# Design review: a minibinder against bacterial NADPH-dependent 7-cyano-7-deazaguanine reductase

Target reductase sequence: MPKKNESPEYSGLQDKIREMKIEPELDVIENIYADREYWVEYTTTEFTSICPKTGLPDFADLSIRYIPGPFLVEEKSLKLYLNAYRELGIFQENATNKILDDFVAKVKPRYISIDADWNKRGGIGTHVQAEWGDDTGE

Starting minibinder, 74 residues: MVDFDEMSPEEKERLREGIRKLYREFRKKGGKTLAAFVKLARKRFRGIRNYRELMREFSRLFQELEREYRREQQ

Modelled complex:
Amino acid sequence: MPKKNESPEYSGLQDKIREMKIEPELDVIENIYADREYWVEYTTTEFTSICPKTGLPDFADLSIRYIPGPFLVEEKSLKLYLNAYRELGIFQENATNKILDDFVAKVKPRYISIDADWNKRGGIGTHVQAEWGDDTGE
Amino acid sequence: MVDFDEMSPEEKERLREGIRKLYREFRKKGGKTLAAFVKLARKRFRGIRNYRELMREFSRLFQELEREYRREQQ
């Protein structure tokens, strides 16, 4: 049977997001205090991506908070990685979750929470919260 | 969704008591790490916005409760 190529009007455009490689990739440095737990937070008011339906930019206040494991995210790579979304057609929810997945894969935190407060479009504002945590210590 | 900064002092104290109760439950079930506690607390208190300030409060209380727990074990 042939594979289904179309169903919802946006599904085919977004199916590739999870396997997409965002370049430049996140990079890491060693956490020399891996024997204790502490928070690191990055915030930006400059995050933007392209709405797949309208072709217009979406804007967000983005907050990334994590408890480091073996690595810390290298800050310059994070800035460049996030800036790559400026030209990417991606739904707001998918952008937030893509950042989470890529961060977890590269930085390997004990816990991470991402909050994206997307600016209103057409009277609708969207807040996306995504989190991941290692299940150890439950 | 409730903004932590808009909570009254009384509401914040009720939240702090909820956090303390959750910590005791967490320890009774063998929980030990901040990361695990935060994951559990986020599920319990999902309706509170201004995540930055809330996480600072969790961290402060966790440290206090860890010290109290260690003293009680001696």
């Amino acid at each position: 049977m042939p594979k289904k190529n179309e169903s919802p009007e946006y599904s085919g455009l977004q199916d590739k997001i999870r396997e997409m490689k965002i370049e430049p990739e996140l990079d890491v440095i060693e956490n020399i205090y891996a024997d204790r737990e502490y928070w690191v937070e990055y915030t930006t008011t400059e995050f933007t991506s392209i709405c797949p339906k309208t072709g217009l930019p979406d804007f967000a206040d983005l907050s990334i908070r994590y408890i480091p494991g073996p690595f810390l995210v290298e800050e310059k790579s994070l800035k460049l990685y996030l800036n790559a979304y400026r030209e990417l057609g991606i739904f707001q929810e998918n952008a937030t979750n893509k950042i989470l997945d890529d961060f977890v894969a590269k930085v390997k935190p004990r816990y991470i929470s991402i909050d994206a407060d997307w600016n209103k479009r057409g009277g609708i504002g969207t807040h996306v919260q995504a989190e991941w945590g290692d299940d150890t210590g439950e | 969704m409730v903004d932590f900064d808009e909570m009254s002092p009384e509401e914040k104290e009720r939240l702090r008591e909820g956090i303390r109760k959750l910590y005791r439950e967490f320890r009774k079930k063998g929980g030990k790490t901040l990361a695990a506690f935060v994951k559990l607390a986020r599920k319990r208190f999902r309706g509170i916005r201004n995540y930055r300030e809330l996480m600072r409060e969790f961290s402060r209380l966790f440290q206090e409760l860890e010290r109290e727990y260690r003293r009680e074990q001696q």

The site was a set of target strands and their adjoining loops. It offered nonpolar surface at W39, I67 and Y111, polar side chains at S113 and Q129, and many acidic groups, including E37, E41, D115, E131 and, in the C-terminal loop, D135.

The starting binder met this surface with helix 2, helix 3 and the loop between them. On helix 2, the backbone of L34 and A35 hydrogen-bonded to target E37, V38 lay against target W39 and Y111, and R42 formed a salt bridge with target E131. On helix 3, R52 paired with target E41. All structures and effects on binding described here were predicted by computation, and none was measured in a laboratory.

## The helices and the surface from target W39 to D135

Round 1 tried F26S, and the variant was predicted to bind worse than the starting design, which remained the current lead. F26, in helix 1, had no stable contact with the target, yet with serine there the binder could not be placed reliably. A small polar side chain may have deprived the helical bundle of hydrophobic support.

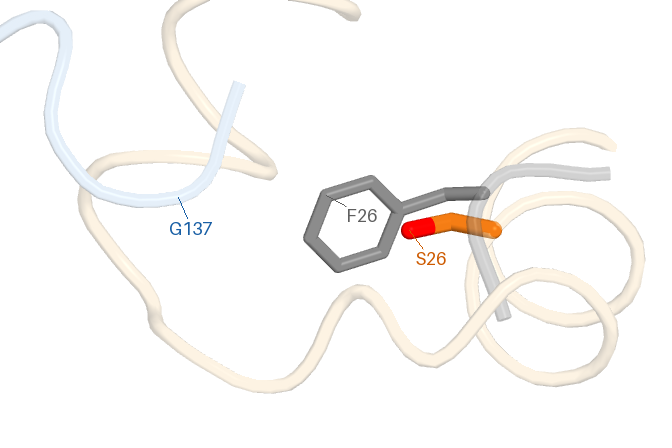
Binder F26S with target G137; in the close-ups, the old side chain is gray, the new one orange and target residues blue. The close-ups each come from a single predicted structure, whose polar contacts are dashed; a bond that most other predictions lack is treated as absent in the text.

In round 2, M55L was expected to help, and it entered the current lead. Methionine at this helix 3 position had rested against target W39, while leucine touched both W39 and R65. Its branched, less flexible side chain may have fitted better between the indole ring and the arginine. The gain came even though binder Y51 lost its hydrogen bond to target Y111 and its contact with S113.

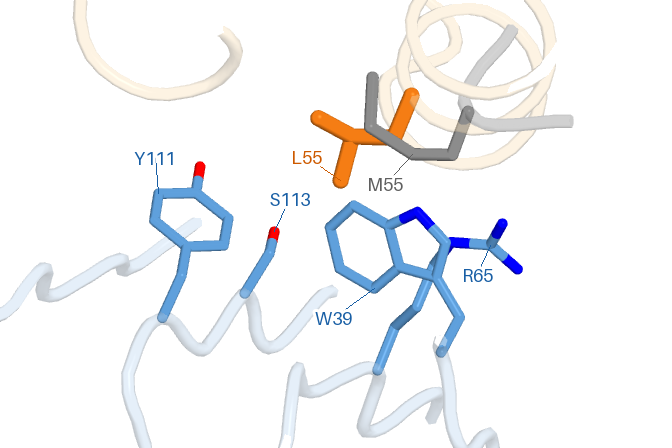
Binder M55L with target W39, R65, Y111 and S113.

Round 3 made K39V in helix 2, which was predicted to bind better and was kept. Lysine had formed a salt bridge with target D135, whereas valine sat against G133 and D135. Binder K43 took over the salt bridge, and binder T33 gained contact with target E138. The compact side chain appears to have added nonpolar contact without leaving D135 unpaired.

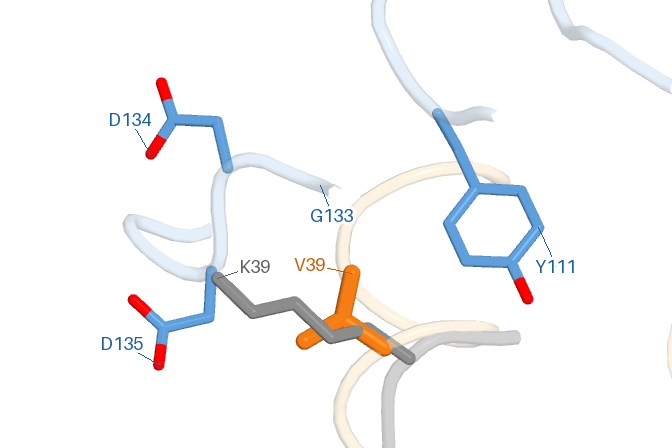
Binder K39V with target Y111, G133, D134 and D135.

Y23H, in round 4, made no appreciable difference to predicted binding and was not adopted. Neither tyrosine nor histidine at this helix 1 position engaged the target consistently.

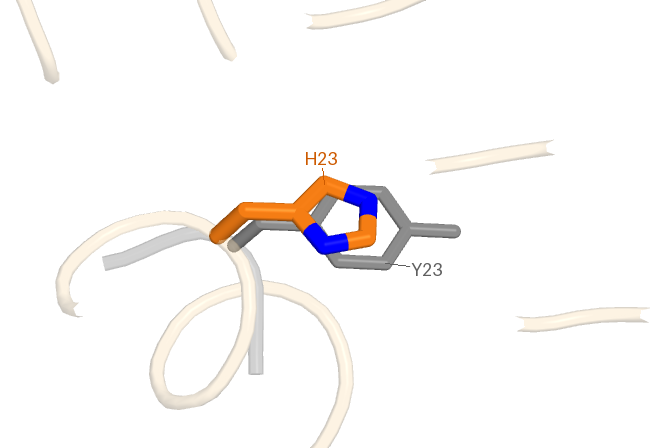
The Y23H replacement in the binder.

## The loops flanking helix 2 and their surroundings

Round 5 tested N50A, which left predicted binding about the same, so the current lead kept asparagine. N50, in the loop between helices 2 and 3, had no lasting target contact, and alanine only grazed target Y111, S113, D115 and Q129. Binder R49 gained contact with target H127 while binder Y51 lost contact with target Q129, changes that may have offset each other.

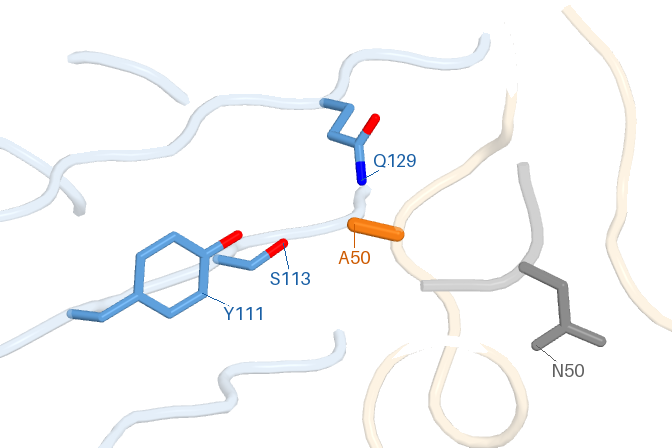
Binder N50A with target Y111, S113 and Q129, the old binder overlaid on the new pose.

G31H followed in round 6; it was expected to hurt and was dropped. Glycine, in the loop before helix 2, had only brushed target G137. Histidine lay against G137 and hydrogen-bonded to the target backbone at T136, but binder T33 lost its contact with target E138. Glycine permits backbone angles that other residues disfavor, so the new bond may have come at a cost to the loop's shape.

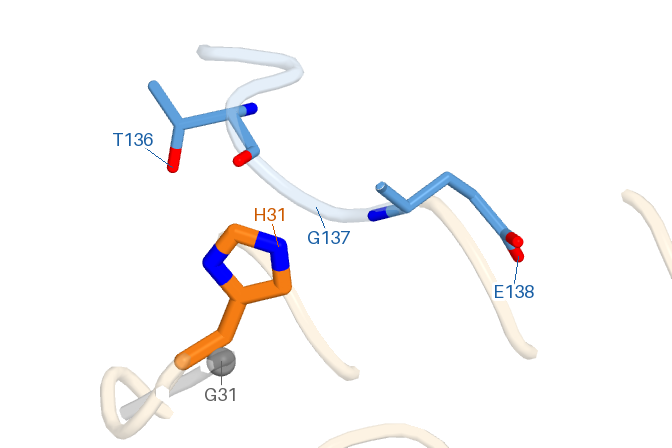
Binder G31H with target T136, G137 and E138.

With T33Y in round 7, the design was predicted to bind worse, and threonine stayed. Threonine had contacted target E138, and tyrosine kept that contact while also reaching E37. The contacts alone did not explain the decline.

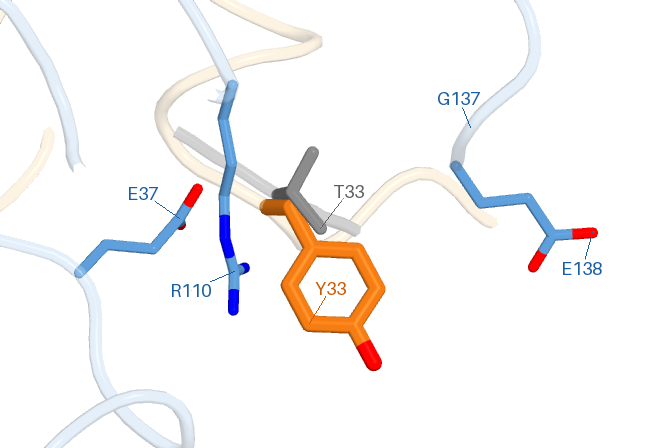
Binder T33Y with target E37, R110, G137 and E138.

Round 8 introduced L34R, which was expected to hurt badly and was discarded. At the start of helix 2, leucine had nestled against target E37 and I67 while its backbone hydrogen-bonded to E37. With arginine, no dependable binding arrangement emerged. A positive charge might seem suited to a nearby glutamate, but the position more likely depended on a nonpolar side chain against I67.

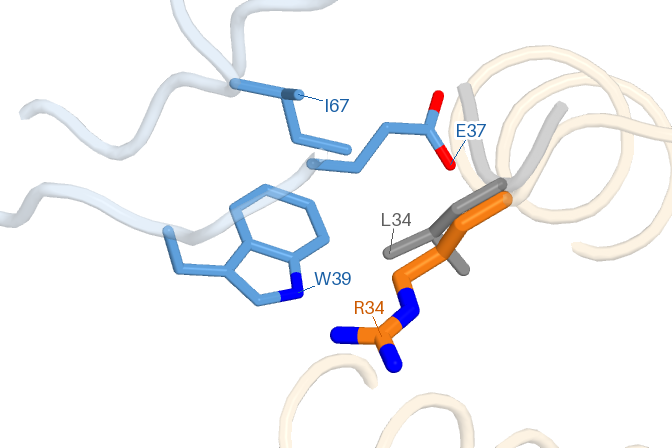
Binder L34R with target E37, W39 and I67.

In round 9, the F26L variant was predicted to bind better and became the current lead. Neither residue made a persistent target contact, but the nearby loop gained some: binder K32 hydrogen-bonded to the backbone of target D135, and binder T33 settled against target G137 with a hydrogen bond between their backbones. Together with round 1, this suggested an indirect role for a hydrophobic residue at 26, perhaps in positioning the helices and loop.

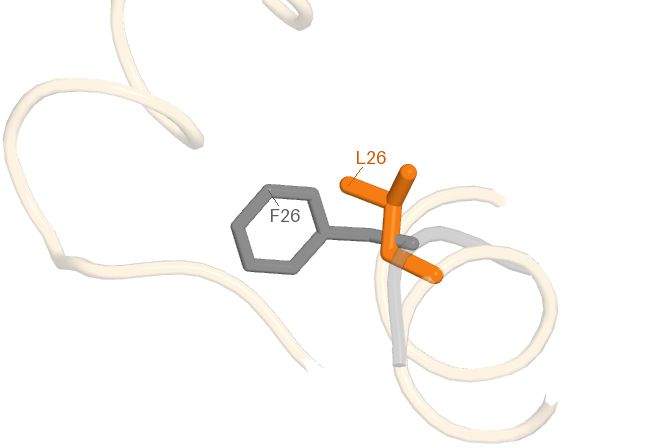
The F26L replacement in the binder.

## The target's strands and acidic C-terminal loop

Round 10 combined N50A, Y51D and S59T. The set was expected to help, and all three were carried forward. Where N50 had been unengaged, the backbone of A50 hydrogen-bonded to target S113 and Q129. Y51 had covered target D115 and Q129, while D51 only skimmed target R65. T59 kept serine's hydrogen bond to target W39, though not its packing.

Elsewhere, binder R49 gained salt bridges with target D115 and D117, and binder R42 met target Y111, while the K32 and T33 contacts from round 9 disappeared. Removing the tyrosine may have let the loop lie closer to the strands. No single replacement could be credited, and N50A alone had been neutral in an earlier lead.

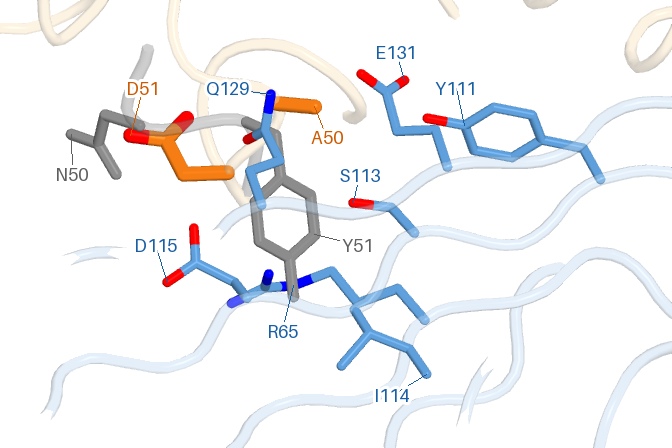
Binder Y51D and N50A with target R65, Y111, S113, I114, D115, Q129 and E131.

A36V, A50I and T59M came together in round 11, giving a variant that was predicted to bind far worse and was set aside. In the current lead, A36 touched target G137, the A50 backbone bonded to target S113 and Q129, and T59 bonded to target W39. The variant's position on the target was uncertain. All three side chains grew and position 59 lost its hydroxyl, so crowding or a missing hydrogen bond was plausible, but the causes could not be separated.

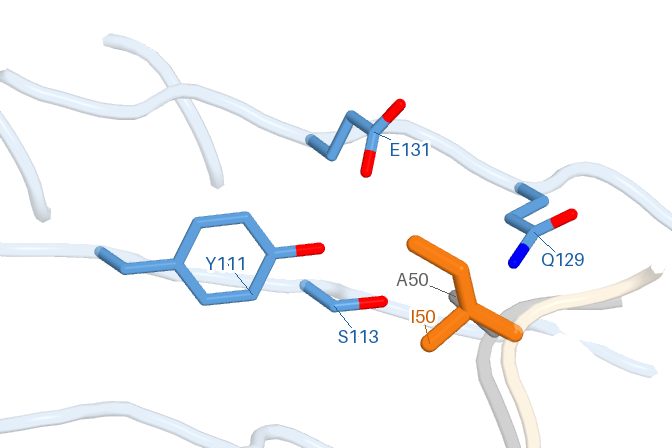
Binder A50I with target Y111, S113, Q129 and E131.

Round 12 tried K43R, which was expected neither to help nor to hurt and was not kept. Arginine preserved lysine's salt bridge with target D135 and added packing there. Binder T33 gained contact with target G137, while binder A50 lost its bond to target S113. Either positive side chain seemed adequate for the aspartate.

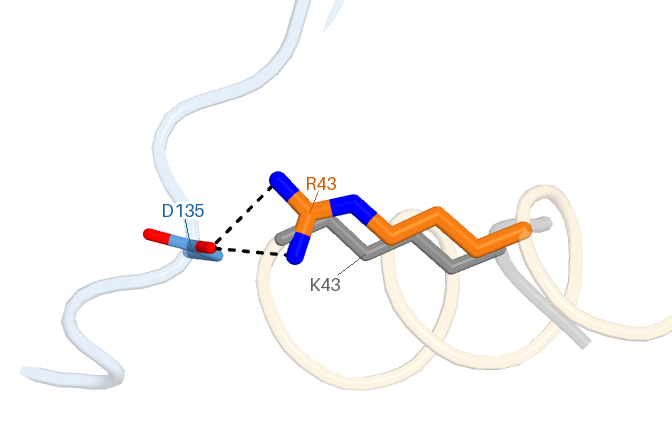
Binder K43R with target D135.

Predicted binding was essentially unchanged by R56Q in round 13, and arginine remained. Neither side chain at this helix 3 position held a target contact, so removing the charge broke no evident pairing across the interface.

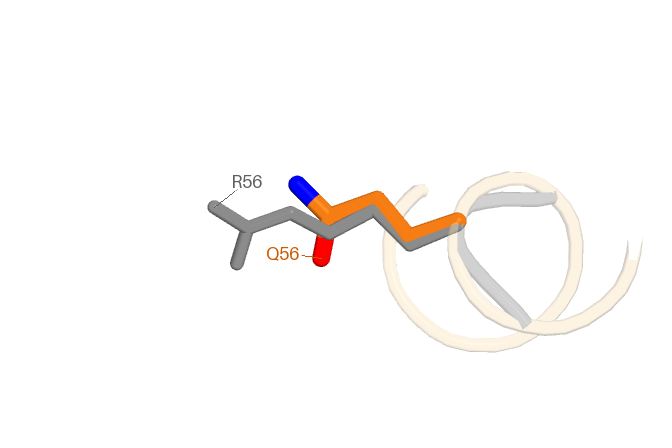
The R56Q replacement in the binder.

Round 14 grouped Y23H, L26F and K43R; the variant was predicted to bind about as well as the current lead, which stood. Positions 23 and 26 still lacked regular target partners. R43 formed salt bridges with target D135 and E138, and binder A35 gained contact with target I67. Restoring phenylalanine carried no net penalty, so either the other replacements compensated or leucine's earlier advantage depended on its context.

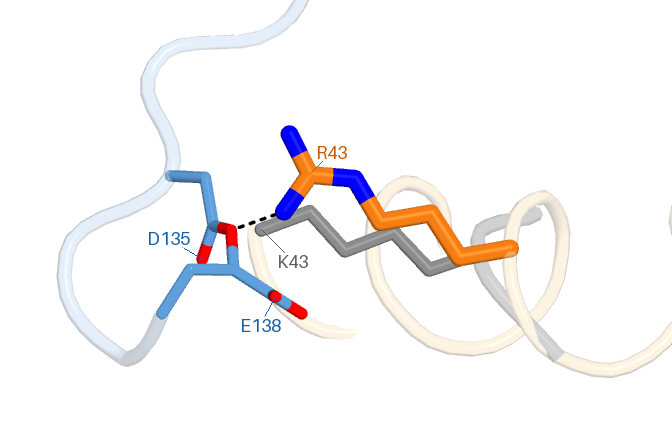
Binder K43R with target D135 and E138.

## Helix 2 and its loops, from target Q129 to E37

In round 15, T33P, I48V and A50G were together expected to hurt severely, and none was retained. T33 had lightly touched target E37 and R110, whereas proline lay against G137. Position 48 had no settled target contact in either form. G50 lost alanine's backbone bonds to target S113 and Q129, and binder R49 lost its salt bridge with target D115. New contacts along helix 2 did not compensate. Glycine may have loosened the loop, although its effect was not isolated.

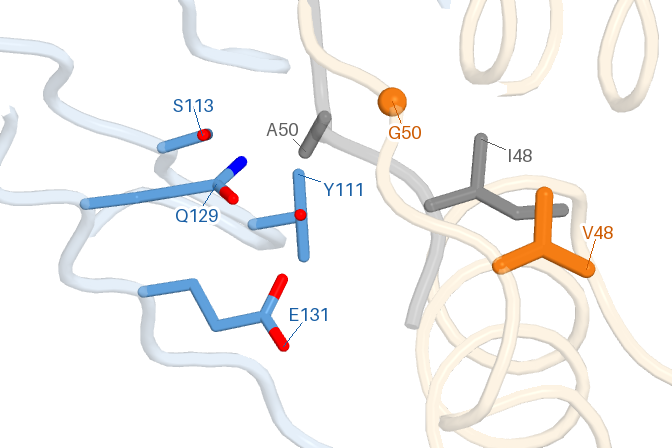
Binder A50G and I48V with target Y111, S113, Q129 and E131.

V38T, in round 16, was predicted to be roughly neutral, and valine stayed. Valine had contacted target W39 and Y111, while the similarly shaped but more polar threonine kept only Y111. Binder A50 lost its bond to target S113, and a new backbone hydrogen bond between binder K32 and target G137 may have balanced these losses.

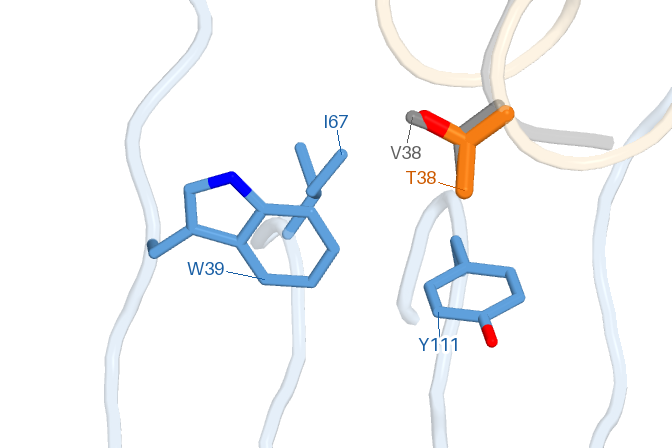
Binder V38T with target W39, I67 and Y111.

Round 17 made A50P, which was predicted to bind worse and was dropped. Proline rested against target Q129, but the backbone hydrogen bonds to S113 and Q129 were gone. Proline has no amide hydrogen and restricts backbone angles, either of which could have disrupted that pairing.

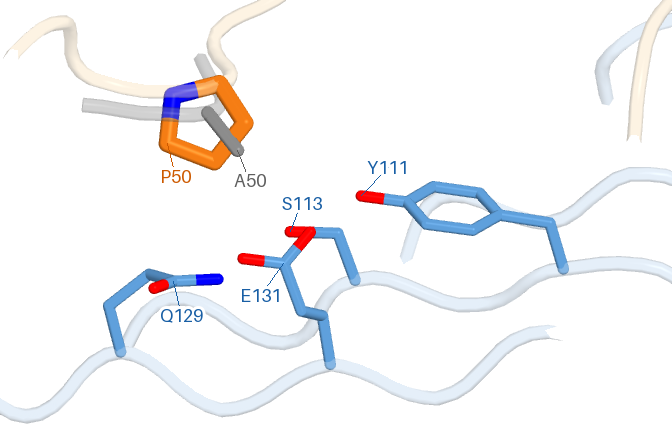
Binder A50P with target Y111, S113, Q129 and E131.

A50Y, in round 18, was expected to hurt greatly, so alanine was retained. Tyrosine lost the same backbone bonds and made only a glancing contact with target R65. Binder R49 parted from target D115 and H127, and binder L55 from target R65, although binder T33, A36 and V39 gained contacts. The large ring probably kept the loop from lying close to the strands.

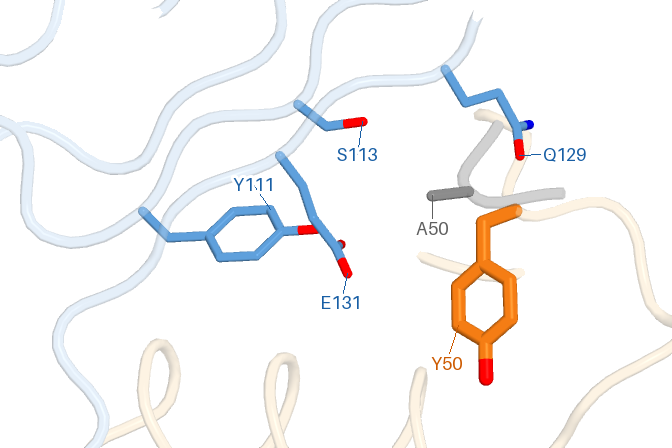
Binder A50Y with target Y111, S113, Q129 and E131.

Round 19 applied T33Y to the current lead; the variant was predicted to bind far worse and was rejected. Threonine had only marginal contact with target E37 and R110, yet with tyrosine the complex had no reliable arrangement. As tyrosine was also unfavorable in round 7, this loop may accommodate a bulky ring poorly.

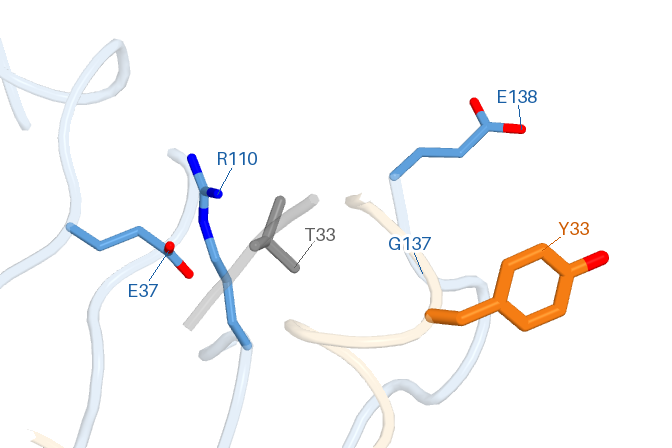
Binder T33Y with target E37, R110, G137 and E138, the variant overlaid on the earlier design's pose.

## The whole interface

The best design was the lead established in round 10, carrying F26L, K39V, N50A, Y51D, M55L and S59T. It was predicted to bind far better than the start, and its interface was modelled with confidence.

Final sequence: MVDFDEMSPEEKERLREGIRKLYRELRKKGGKTLAAFVVLARKRFRGIRADRELLREFTRLFQELEREYRREQQ

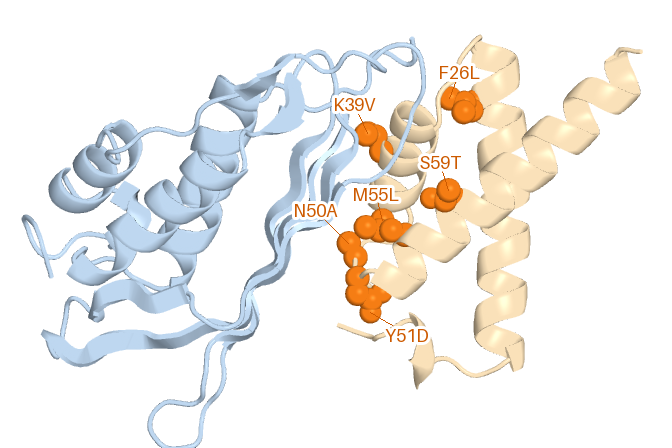
The final complex, with the target pale blue, the binder pale orange and side chains that differ from the start as orange spheres.

The predictions favored compact nonpolar side chains on the contacting helices: binder L34 against target I67, V39 against target G133, and L55 against target W39 and R65. Binder V38 covered target W39 and Y111, though threonine was tolerated. Positive binder residues met the target's acids, R42 with E131, K43 with D135, R49 with D115 and D117, and R52 with E41. Of these, only position 43 was varied, and arginine served as well as lysine.

The favored design also brought its backbone close to the target, with binder L34 and A35 bonding to target E37 and binder A50 to target S113 and Q129. Alanine at 50 was favored in combination with D51 and T59, the latter hydrogen-bonded to target W39. Behind the interface, binder position 26 did best with a hydrophobic residue. The binder replacements that the predictions argued against were serine at 26, histidine at 31, tyrosine at 33, arginine at 34, and proline or tyrosine at 50, along with the combinations that put glycine or isoleucine at 50.